The site on elongation factor P poses a mixed chemical problem. Much of it is a strand surface lined with tyrosines, whose flat rings invite stacking but whose hydroxyls also want polar partners. Beside them sits a greasy phenylalanine-proline patch, and scattered around both are acidic residues that carry negative charge. A binder has to satisfy all three at once.

The target here is elongation factor P from Chloroflexia, and the protein helps ribosomes through stretches of consecutive prolines. The binder is a nanobody, a single antibody domain that makes contact mainly through three loops, CDR1, CDR2 and CDR3. Every structure and outcome below is computed; nothing was measured in an assay.

Target sequence: MVSTGEVRKGLTLIIDGELFRVMEANHVKQGRGTAFLRLTLRNVRTSATTVKTFMAGERFEVARLSTRNVQYLYREDNYIYVMNTETYDQFPVSVDLLEDALLYIRENETFDVLTYEDEVLDISLPPSVEMVVVETEPNYKGDTASGGGKPATTDTGLVVQVPSFVAVGERIRVDTTNGKYITRI

Starting nanobody: QVQLQESGGGLVQAGGSLRLSCAASGSTSGIFEMGWYRQAPGKQRELVAHSLSEDRPYYADSVKGRFTISRDNAKNTVYLQMNSLKPEDTAVYYCNALLRLGPNAFRSYWGQGTQVTVSS

Predicted structure:
Amino acid sequence: MVSTGEVRKGLTLIIDGELFRVMEANHVKQGRGTAFLRLTLRNVRTSATTVKTFMAGERFEVARLSTRNVQYLYREDNYIYVMNTETYDQFPVSVDLLEDALLYIRENETFDVLTYEDEVLDISLPPSVEMVVVETEPNYKGDTASGGGKPATTDTGLVVQVPSFVAVGERIRVDTTNGKYITRI
Amino acid sequence: QVQLQESGGGLVQAGGSLRLSCAASGSTSGIFEMGWYRQAPGKQRELVAHSLSEDRPYYADSVKGRFTISRDNAKNTVYLQMNSLKPEDTAVYYCNALLRLGPNAFRSYWGQGTQVTVSS
Repeated sequence: MVSTGEVRKGLTLIIDGELFRVMEANHVKQGRGTAFLRLTLRNVRTSATTVKTFMAGERFEVARLSTRNVQYLYREDNYIYVMNTETYDQFPVSVDLLEDALLYIRENETFDVLTYEDEVLDISLPPSVEMVVVETEPNYKGDTASGGGKPATTDTGLVVQVPSFVAVGERIRVDTTNGKYITRI
Repeated sequence: QVQLQESGGGLVQAGGSLRLSCAASGSTSGIFEMGWYRQAPGKQRELVAHSLSEDRPYYADSVKGRFTISRDNAKNTVYLQMNSLKPEDTAVYYCNALLRLGPNAFRSYWGQGTQVTVSS
């Protein structure tokens, strides 16, 4: 539990059973009137942003979030199955939660999940990953003209701009924050 | 909230067969998946098989073609038929049940394990 004076950007609060990340906290005093706290909140599950106002002295339950390292085992329907690398507990993660991040995760690779109790809220990728090129133009283009290369498709379906010397079957390292080619392995 | 009881382990000669059973009791209505894991001495616990649905069992590569998972939903029981057993299959076998608590929330329950020993 925290009071209005302790709320700051970055906390996750439980309000009416919903998880809200504090994006902005503004303390306001209306002349001789009661002080209040105006919070800009993002619902952790829906990403919807809202503004809520609270009287000074109100108390909030803080959600304790955990980061857990997991290994991607396999995909079945709309889930990937992962295993906690410390406890060996296996659980599914919805493909809908992952969206484009799934393009950076190969089977047997590890990544982090953000959890609240038993619920997966989000994932975090390592800064770079190794990928295998499964489709790209042949190497007969030796020039790196403007744009610096050609598209290559990885075994996960990610499309990466690569130098013209990169061939099918090669391993490349990709930056997970911007999707860009780093190097050939 | 869910209790799991394994049975059917024991000592068997290589090439033999065993059938493991795991019965779930308690608050079983939310069971999303049941499966089998194993742990040999000095090794990490590993997935053997799980049954997400009747039509889609998953098997570790080391047991494909030799082991068959099946499920009796009326009894909340999962079975592992283990054929063509090898000494490397020797381990404690654990039942696991995965309960769905919400769209992205799952909780894992474990049995106490049953020993399988395969002698040459």

Residues are numbered sequentially along each chain, not by an antibody scheme. The starting nanobody is the first baseline. Each candidate is compared with the current baseline and replaces it only if its predicted binding is better.

In the starting model, CDR2 faces the target's Tyr74, Glu76, Asp77 and Tyr81. CDR3 reaches the target's Tyr79, Phe91 and Pro92, and also runs along Asp118, Glu119 and Val120.

## Candidate 1: tyrosine 58 to arginine

Binder residue 58 lies in CDR2, where Tyr58 rests against the target's Tyr74. What happens when arginine takes its place?

Result: Predicted binding is improved, and the substitution joins the baseline. Arg58 keeps the contact with the target's Tyr74 and adds a salt bridge with the target's Glu76. The likely reason is charge: arginine's positive group can answer the glutamate, which neutral tyrosine cannot do.

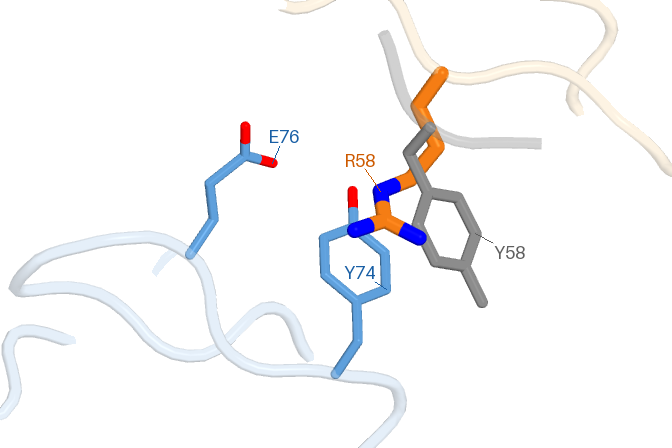
Close-up of tyrosine 58 to arginine, with the old side chain in gray, the new one in orange and the target's Tyr74 and Glu76 in blue. Throughout, dashed lines are the polar contacts of just the one model drawn; the text goes by what most predictions agree on, which may be fewer bonds.

## Candidate 2: arginine 58 to leucine, leucine 101 to tryptophan

One substitution is in CDR2, the other in CDR3, where the binder's Leu101 sits against the target's Asp118. Do two greasy side chains serve these places?

Result: Predicted binding is reduced, so the baseline stands. Leu58 still touches the target's Tyr74 but loses the salt bridge with Glu76, while Trp101 holds no lasting contact with the target. Small gains elsewhere, such as binder Glu33 against the target's Tyr81, do not make up the difference. An uncharged leucine beside Glu76 is a plausible part of the cause, but the two substitutions were made together and cannot be separated.

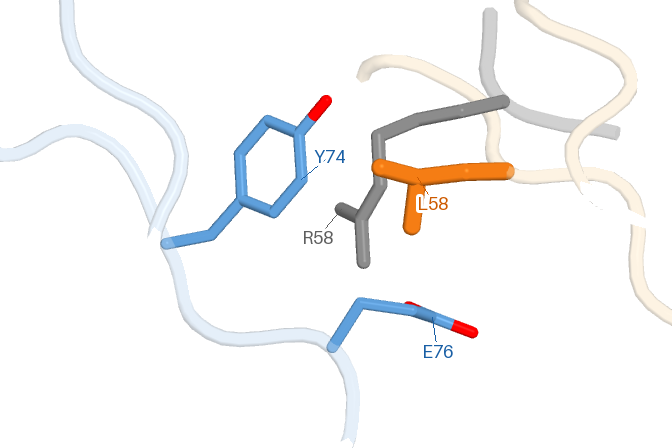
Close-up of arginine 58 to leucine, with the target's Tyr74 and Glu76.

## Candidate 3: glutamate 33 to phenylalanine, arginine 100 to glutamine

Glu33, in the binder's CDR1, makes only slight contact with the target's Tyr81. Arg100, in CDR3, hydrogen-bonds to the target's Tyr79. How does this pair of substitutions fare?

Result: Predicted affinity rises, and both substitutions are carried forward. Phe33 now lies firmly against the target's Tyr81, and Gln100 keeps a hydrogen bond to Tyr79. The neighboring binder residue Phe32 also gains contacts with the target's Tyr81 and Pro92. An aromatic ring probably suits a tyrosine surface better than a charged glutamate does, though the pair shares the credit.

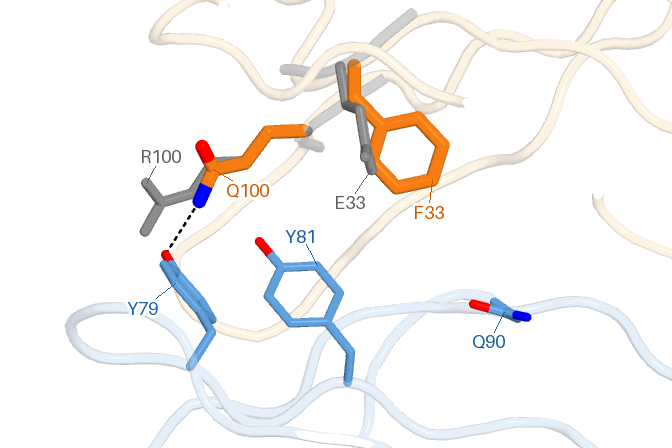
Close-up of glutamate 33 to phenylalanine and arginine 100 to glutamine, with the target's Tyr79, Tyr81 and Gln90.

## Candidate 4: leucine 52 to tyrosine, arginine 58 to histidine

Both residues belong to the binder's CDR2. Leu52 rests on the target's Glu76 and Tyr81, and Arg58 bridges to Glu76. Can a tyrosine and a histidine do the same work?

Result: Predicted binding is weaker, and neither substitution is kept. Tyr52 holds its neighbors and even gains a hydrogen bond to the target's Glu76. His58 keeps only the contact with Tyr74, and a salt bridge between the binder's framework Arg45 and the target's Asp89 also disappears. Histidine is often uncharged near neutral pH, so it may answer Glu76 less well than arginine, but the shared change leaves this unproven.

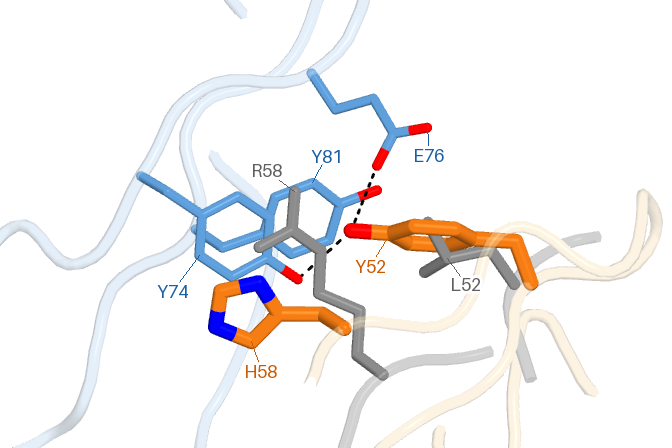
Close-up of leucine 52 to tyrosine and arginine 58 to histidine, with the target's Tyr74, Glu76 and Tyr81.

## Candidate 5: glutamate 54 to aspartate, phenylalanine 106 to tyrosine

Glu54, in CDR2, has no stable contact with the target. Phe106, in CDR3, lies against the target's Tyr79 and Pro92, while its backbone hydrogen-bonds to the backbone of Asp118. What do these two conservative swaps do?

Result: Predicted binding is much weaker, and the baseline is unchanged. Position 54 stays clear of the target. Tyr106 keeps Pro92 and the backbone bond but gives up Tyr79, and the binder's Gln100 loses its hydrogen bond to that same tyrosine. Framework Arg45 also drops its salt bridge with the target's Asp89. The contacts do not show which change matters most, nor fully account for so large a fall.

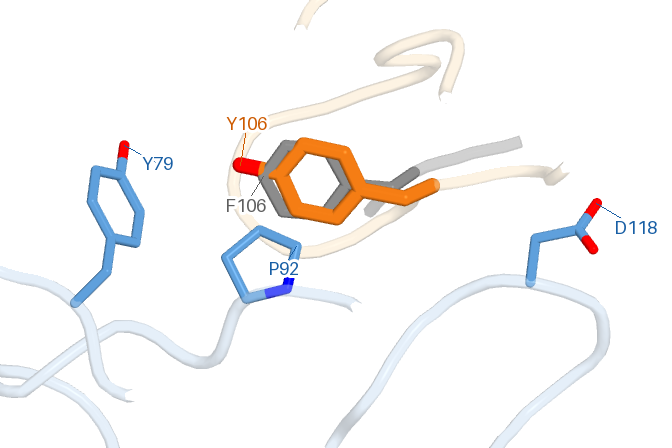
Close-up of phenylalanine 106 to tyrosine, with the target's Tyr79, Pro92 and Asp118.

## Candidate 6: leucine 52 to methionine, arginine 58 to phenylalanine

Here CDR2 gets a longer, more flexible greasy side chain at 52 and an aromatic ring at 58. Does the ring gain enough from the target's Tyr74?

Result: Predicted affinity falls sharply, and both substitutions are dropped. Met52 holds the same target neighbors as Leu52, Glu76 and Tyr81. Phe58 keeps Tyr74 but has no salt bridge with Glu76, and the binder's Phe32 loses its contacts with the target's Tyr81 and Pro92. The missing positive charge is a reasonable suspect, though the pair was tested only together.

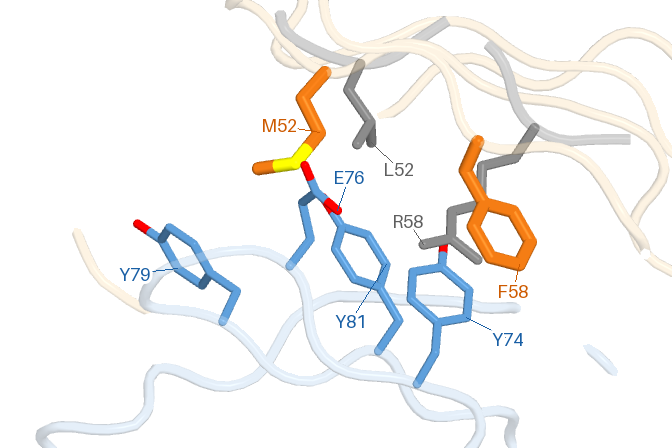
Close-up of leucine 52 to methionine and arginine 58 to phenylalanine, with the target's Tyr74, Glu76, Tyr79 and Tyr81.

## Candidate 7: asparagine 104 to histidine, phenylalanine 106 to isoleucine

Both positions are in CDR3. Asn104 touches the target's Leu97 and shares a backbone-to-backbone hydrogen bond with Val120; Phe106 covers Tyr79 and Pro92. What if both change?

Result: Predicted binding is reduced by a wide margin, and the baseline stays put. The model no longer gives a trustworthy placement of the binder, so there are no new contacts to read. Isoleucine is greasy but lacks an aromatic ring, which may matter beside Tyr79 and Pro92. The histidine could equally be responsible.

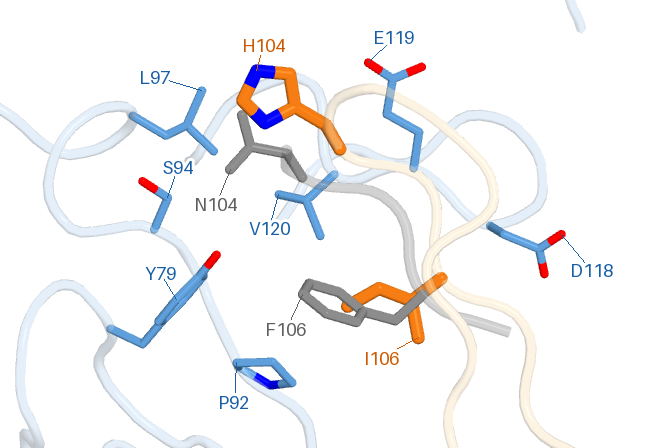
Asparagine 104 to histidine and phenylalanine 106 to isoleucine, with the variant laid onto the earlier design's pose and the target's Tyr79, Pro92, Ser94, Leu97, Asp118, Glu119 and Val120 drawn.

## Candidate 8: phenylalanine 33 to tryptophan, arginine 56 to lysine

Phe33, in CDR1, lies on the target's Tyr81. Arg56, in CDR2, forms a salt bridge with the target's Glu76. Does a larger ring at one place and a different positive charge at the other help?

Result: Predicted binding is stronger, and both substitutions enter the baseline. Trp33 still covers the target's Tyr81 and now reaches Gln90 too. Lys56 bridges to Asp77 instead of Glu76. The gain comes even though the binder's Leu52 loosens from the target's Glu76 and Tyr81, and Leu98 from Phe91. Tryptophan's larger aromatic surface is a likely contributor, but this candidate alone cannot divide the credit.

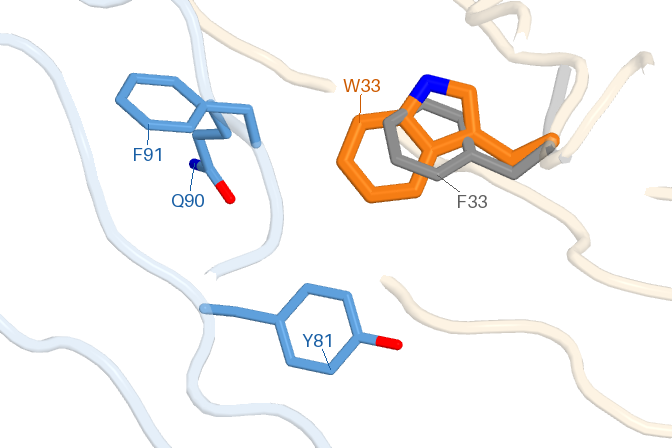
Close-up of phenylalanine 33 to tryptophan, with the target's Tyr81, Gln90 and Phe91.

## Candidate 9: proline 103 to glutamine

Pro103, in the binder's CDR3, only grazes the target's Tyr79. Does a polar side chain find something better to do?

Result: Predicted binding is essentially unchanged, so the baseline keeps its proline. Gln103 does form a hydrogen bond to the target's Ser94, and the neighboring Asn104 gains contact with the same serine. One possible reading is that the new bond is offset by the cost of giving up rigid proline for a more flexible residue.

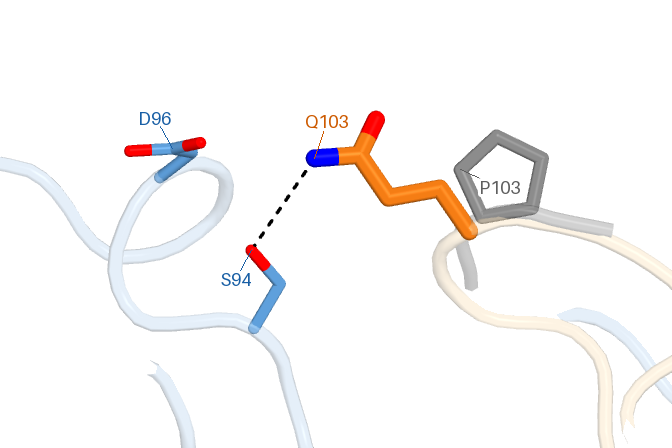
Close-up of proline 103 to glutamine, with the target's Ser94 and Asp96.

## Candidate 10: tryptophan 33 to phenylalanine

This substitution returns CDR1 position 33 to phenylalanine while Lys56 stays. How much rests on the tryptophan?

Result: Predicted affinity drops steeply, and Trp33 remains in the baseline. Phe33 still lies on the target's Tyr81 but no longer reaches Gln90. Contacts return between the binder's Leu52 and the target's Tyr81, and between Leu98 and Phe91, yet they do not compensate. As a single substitution, this isolates the value of tryptophan with Lys56 present; its greater size is the probable reason.

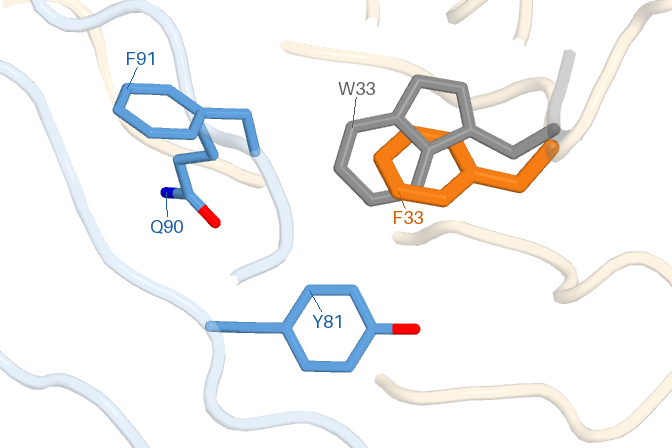
Close-up of tryptophan 33 to phenylalanine, with the target's Tyr81, Gln90 and Phe91.

## Candidate 11: phenylalanine 32 to tyrosine, leucine 52 to valine

Phe32, in CDR1, touches the target's Tyr79, Tyr81 and Pro92. Leu52, in CDR2, now has only a faint contact with Tyr81. Does adding a hydroxyl at 32 and trimming 52 shift the balance?

Result: Predicted binding is about level with the baseline, which is retained. Tyr32 gains a hydrogen bond to the target's Tyr81 and keeps Pro92, but loses its contact with Tyr79. Val52 touches Tyr81 as faintly as leucine did. The polar gain and the lost ring contact may roughly cancel.

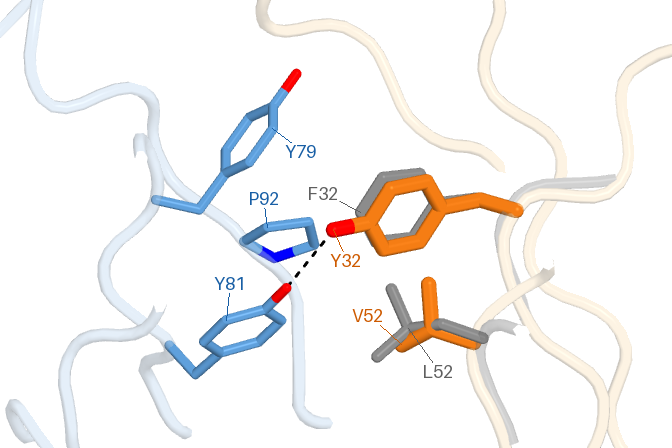
Close-up of phenylalanine 32 to tyrosine and leucine 52 to valine, with the target's Tyr79, Tyr81 and Pro92.

## Candidate 12: leucine 98 to tryptophan, phenylalanine 106 to methionine

These CDR3 residues share the target's Pro92. Can a bulky ring at 98 and a flexible chain at 106 cover it instead?

Result: Predicted binding is far weaker, and both substitutions are rejected. The binder's placement again becomes unreliable, so no replacement contacts can be trusted. Tryptophan may simply be too large where leucine sits, but the loss of Phe106 is an equally open explanation.

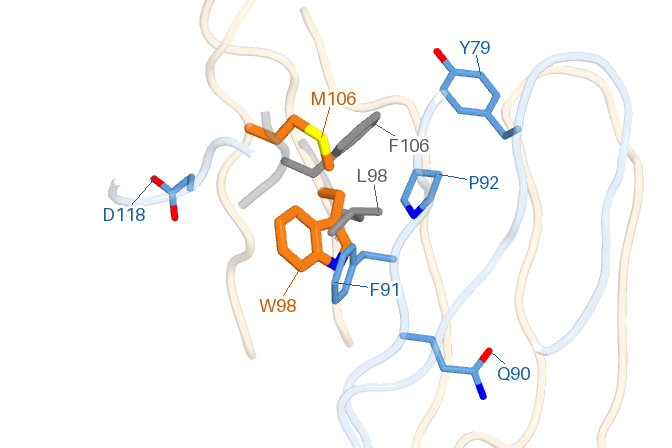
Leucine 98 to tryptophan and phenylalanine 106 to methionine, with the variant laid onto the earlier design's pose and the target's Tyr79, Gln90, Phe91, Pro92 and Asp118 drawn.

## Candidate 13: phenylalanine 106 to tyrosine

This CDR3 substitution appeared earlier alongside a change at 54, on a baseline that had Phe33 and Arg56. What does it do alone, with Trp33 and Lys56 in place?

Result: Predicted affinity neither rises nor falls appreciably, and the baseline keeps phenylalanine. Tyr106 retains Pro92 and the backbone bond to Asp118 but loses the target's Tyr79. Gln100 loses its hydrogen bond to Tyr79 as well, while the binder's Leu98 moves from Pro92 to Phe91. Tyrosine preserves the aromatic ring, which may explain why it is tolerated here.

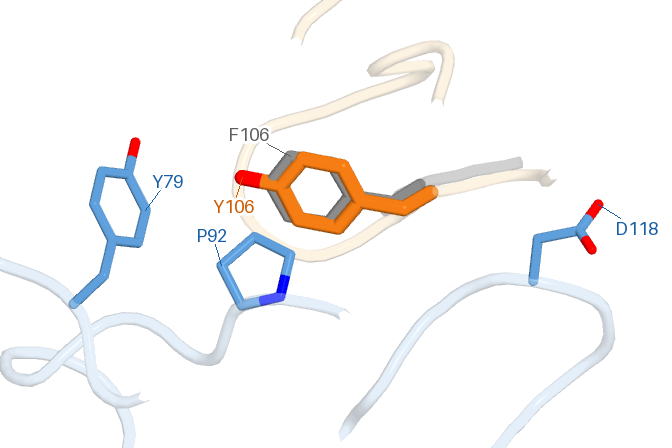
Close-up of phenylalanine 106 to tyrosine, with the target's Tyr79, Pro92 and Asp118.

## Candidate 14: glutamine 100 to glutamate, phenylalanine 106 to histidine

Both substitutions fall in CDR3, near the target's Tyr79. Can an acid and a histidine hold this region?

Result: Predicted binding is greatly reduced, leaving the baseline as it was. Glu100 loses the hydrogen bond to the target's Tyr79 and finds no stable partner. His106 keeps Pro92 and the backbone bond to Asp118, but exchanges Tyr79 for Phe91. A new negative charge is probably unwelcome near the target's acidic residues, though histidine may share the blame.

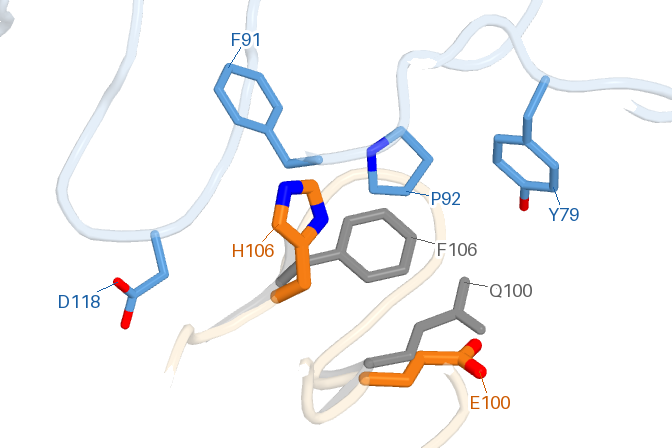
Close-up of glutamine 100 to glutamate and phenylalanine 106 to histidine, with the target's Tyr79, Phe91, Pro92 and Asp118.

## Candidate 15: arginine 58 to lysine, phenylalanine 106 to tyrosine

In the current baseline, Arg58 only lightly touches the target's Tyr74 and Glu76. Can lysine replace it when tyrosine also replaces Phe106?

Result: Predicted binding is weaker, and the baseline survives intact. Lys58 settles on Tyr74 without a salt bridge to Glu76. Tyr106 loses Tyr79, as does Gln100, and the binder's Phe32 loses Tyr81. Since tyrosine 106 alone made little difference on this same baseline, suspicion falls on lysine 58, or on the combination. Both arginine and lysine are positive, so charge alone does not explain the result.

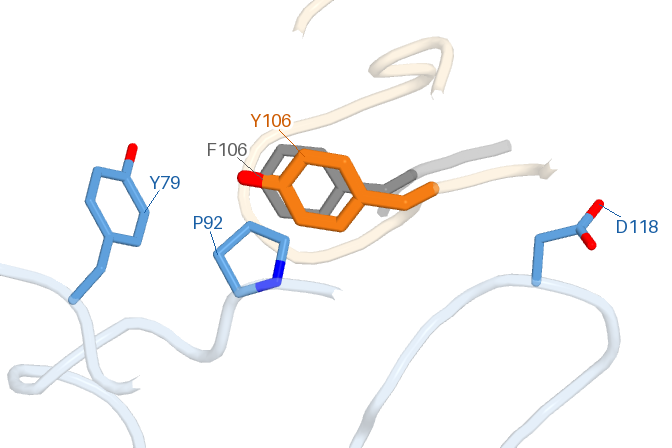
Close-up of phenylalanine 106 to tyrosine, with the target's Tyr79, Pro92 and Asp118.

## The best design

The overall best is the baseline set by candidate 8. It differs from the start by tryptophan 33, lysine 56, arginine 58 and glutamine 100, and its predicted binding is far stronger than the starting nanobody's.

Final nanobody: QVQLQESGGGLVQAGGSLRLSCAASGSTSGIFWMGWYRQAPGKQRELVAHSLSEDKPRYADSVKGRFTISRDNAKNTVYLQMNSLKPEDTAVYYCNALLQLGPNAFRSYWGQGTQVTVSS

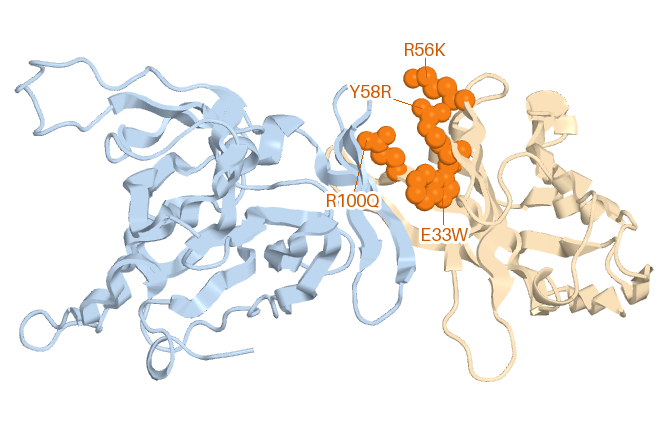
The whole final complex, with the target in pale blue, the binder in pale orange and the side chains that differ from the start as orange spheres.

## What this target wants from a binder

The predictions favor a large aromatic residue at binder position 33, facing the target's Tyr81 and Gln90. Tryptophan is the best-supported choice, because reverting it alone to phenylalanine costs a great deal.

At 58, arginine is favored over tyrosine by a direct test. Leucine, histidine, phenylalanine and lysine all accompany weaker predictions, but always with a second substitution. At 56, a positive charge facing the target's Glu76 or Asp77 looks suitable; lysine's own contribution was never isolated.

At 106, an aromatic ring over Pro92 is the safer choice. Phenylalanine and tyrosine perform alike in the final setting, while isoleucine, methionine and histidine appear only in candidates that fall far behind, each with a partner. Leucine at 98 and asparagine at 104 are best left alone, with the same doubt. Glutamine fits at 100, but its hydrogen bond to Tyr79 can vanish without a clear penalty; glutamate there is a risk.

Positions 32, 52 and 103 appear more forgiving. Their trials also carry a broader lesson: an extra hydrogen bond in a model does not guarantee stronger predicted binding. What the predictions favor is broad aromatic cover over the tyrosines, a ring on the proline patch, and positive charge near the acids.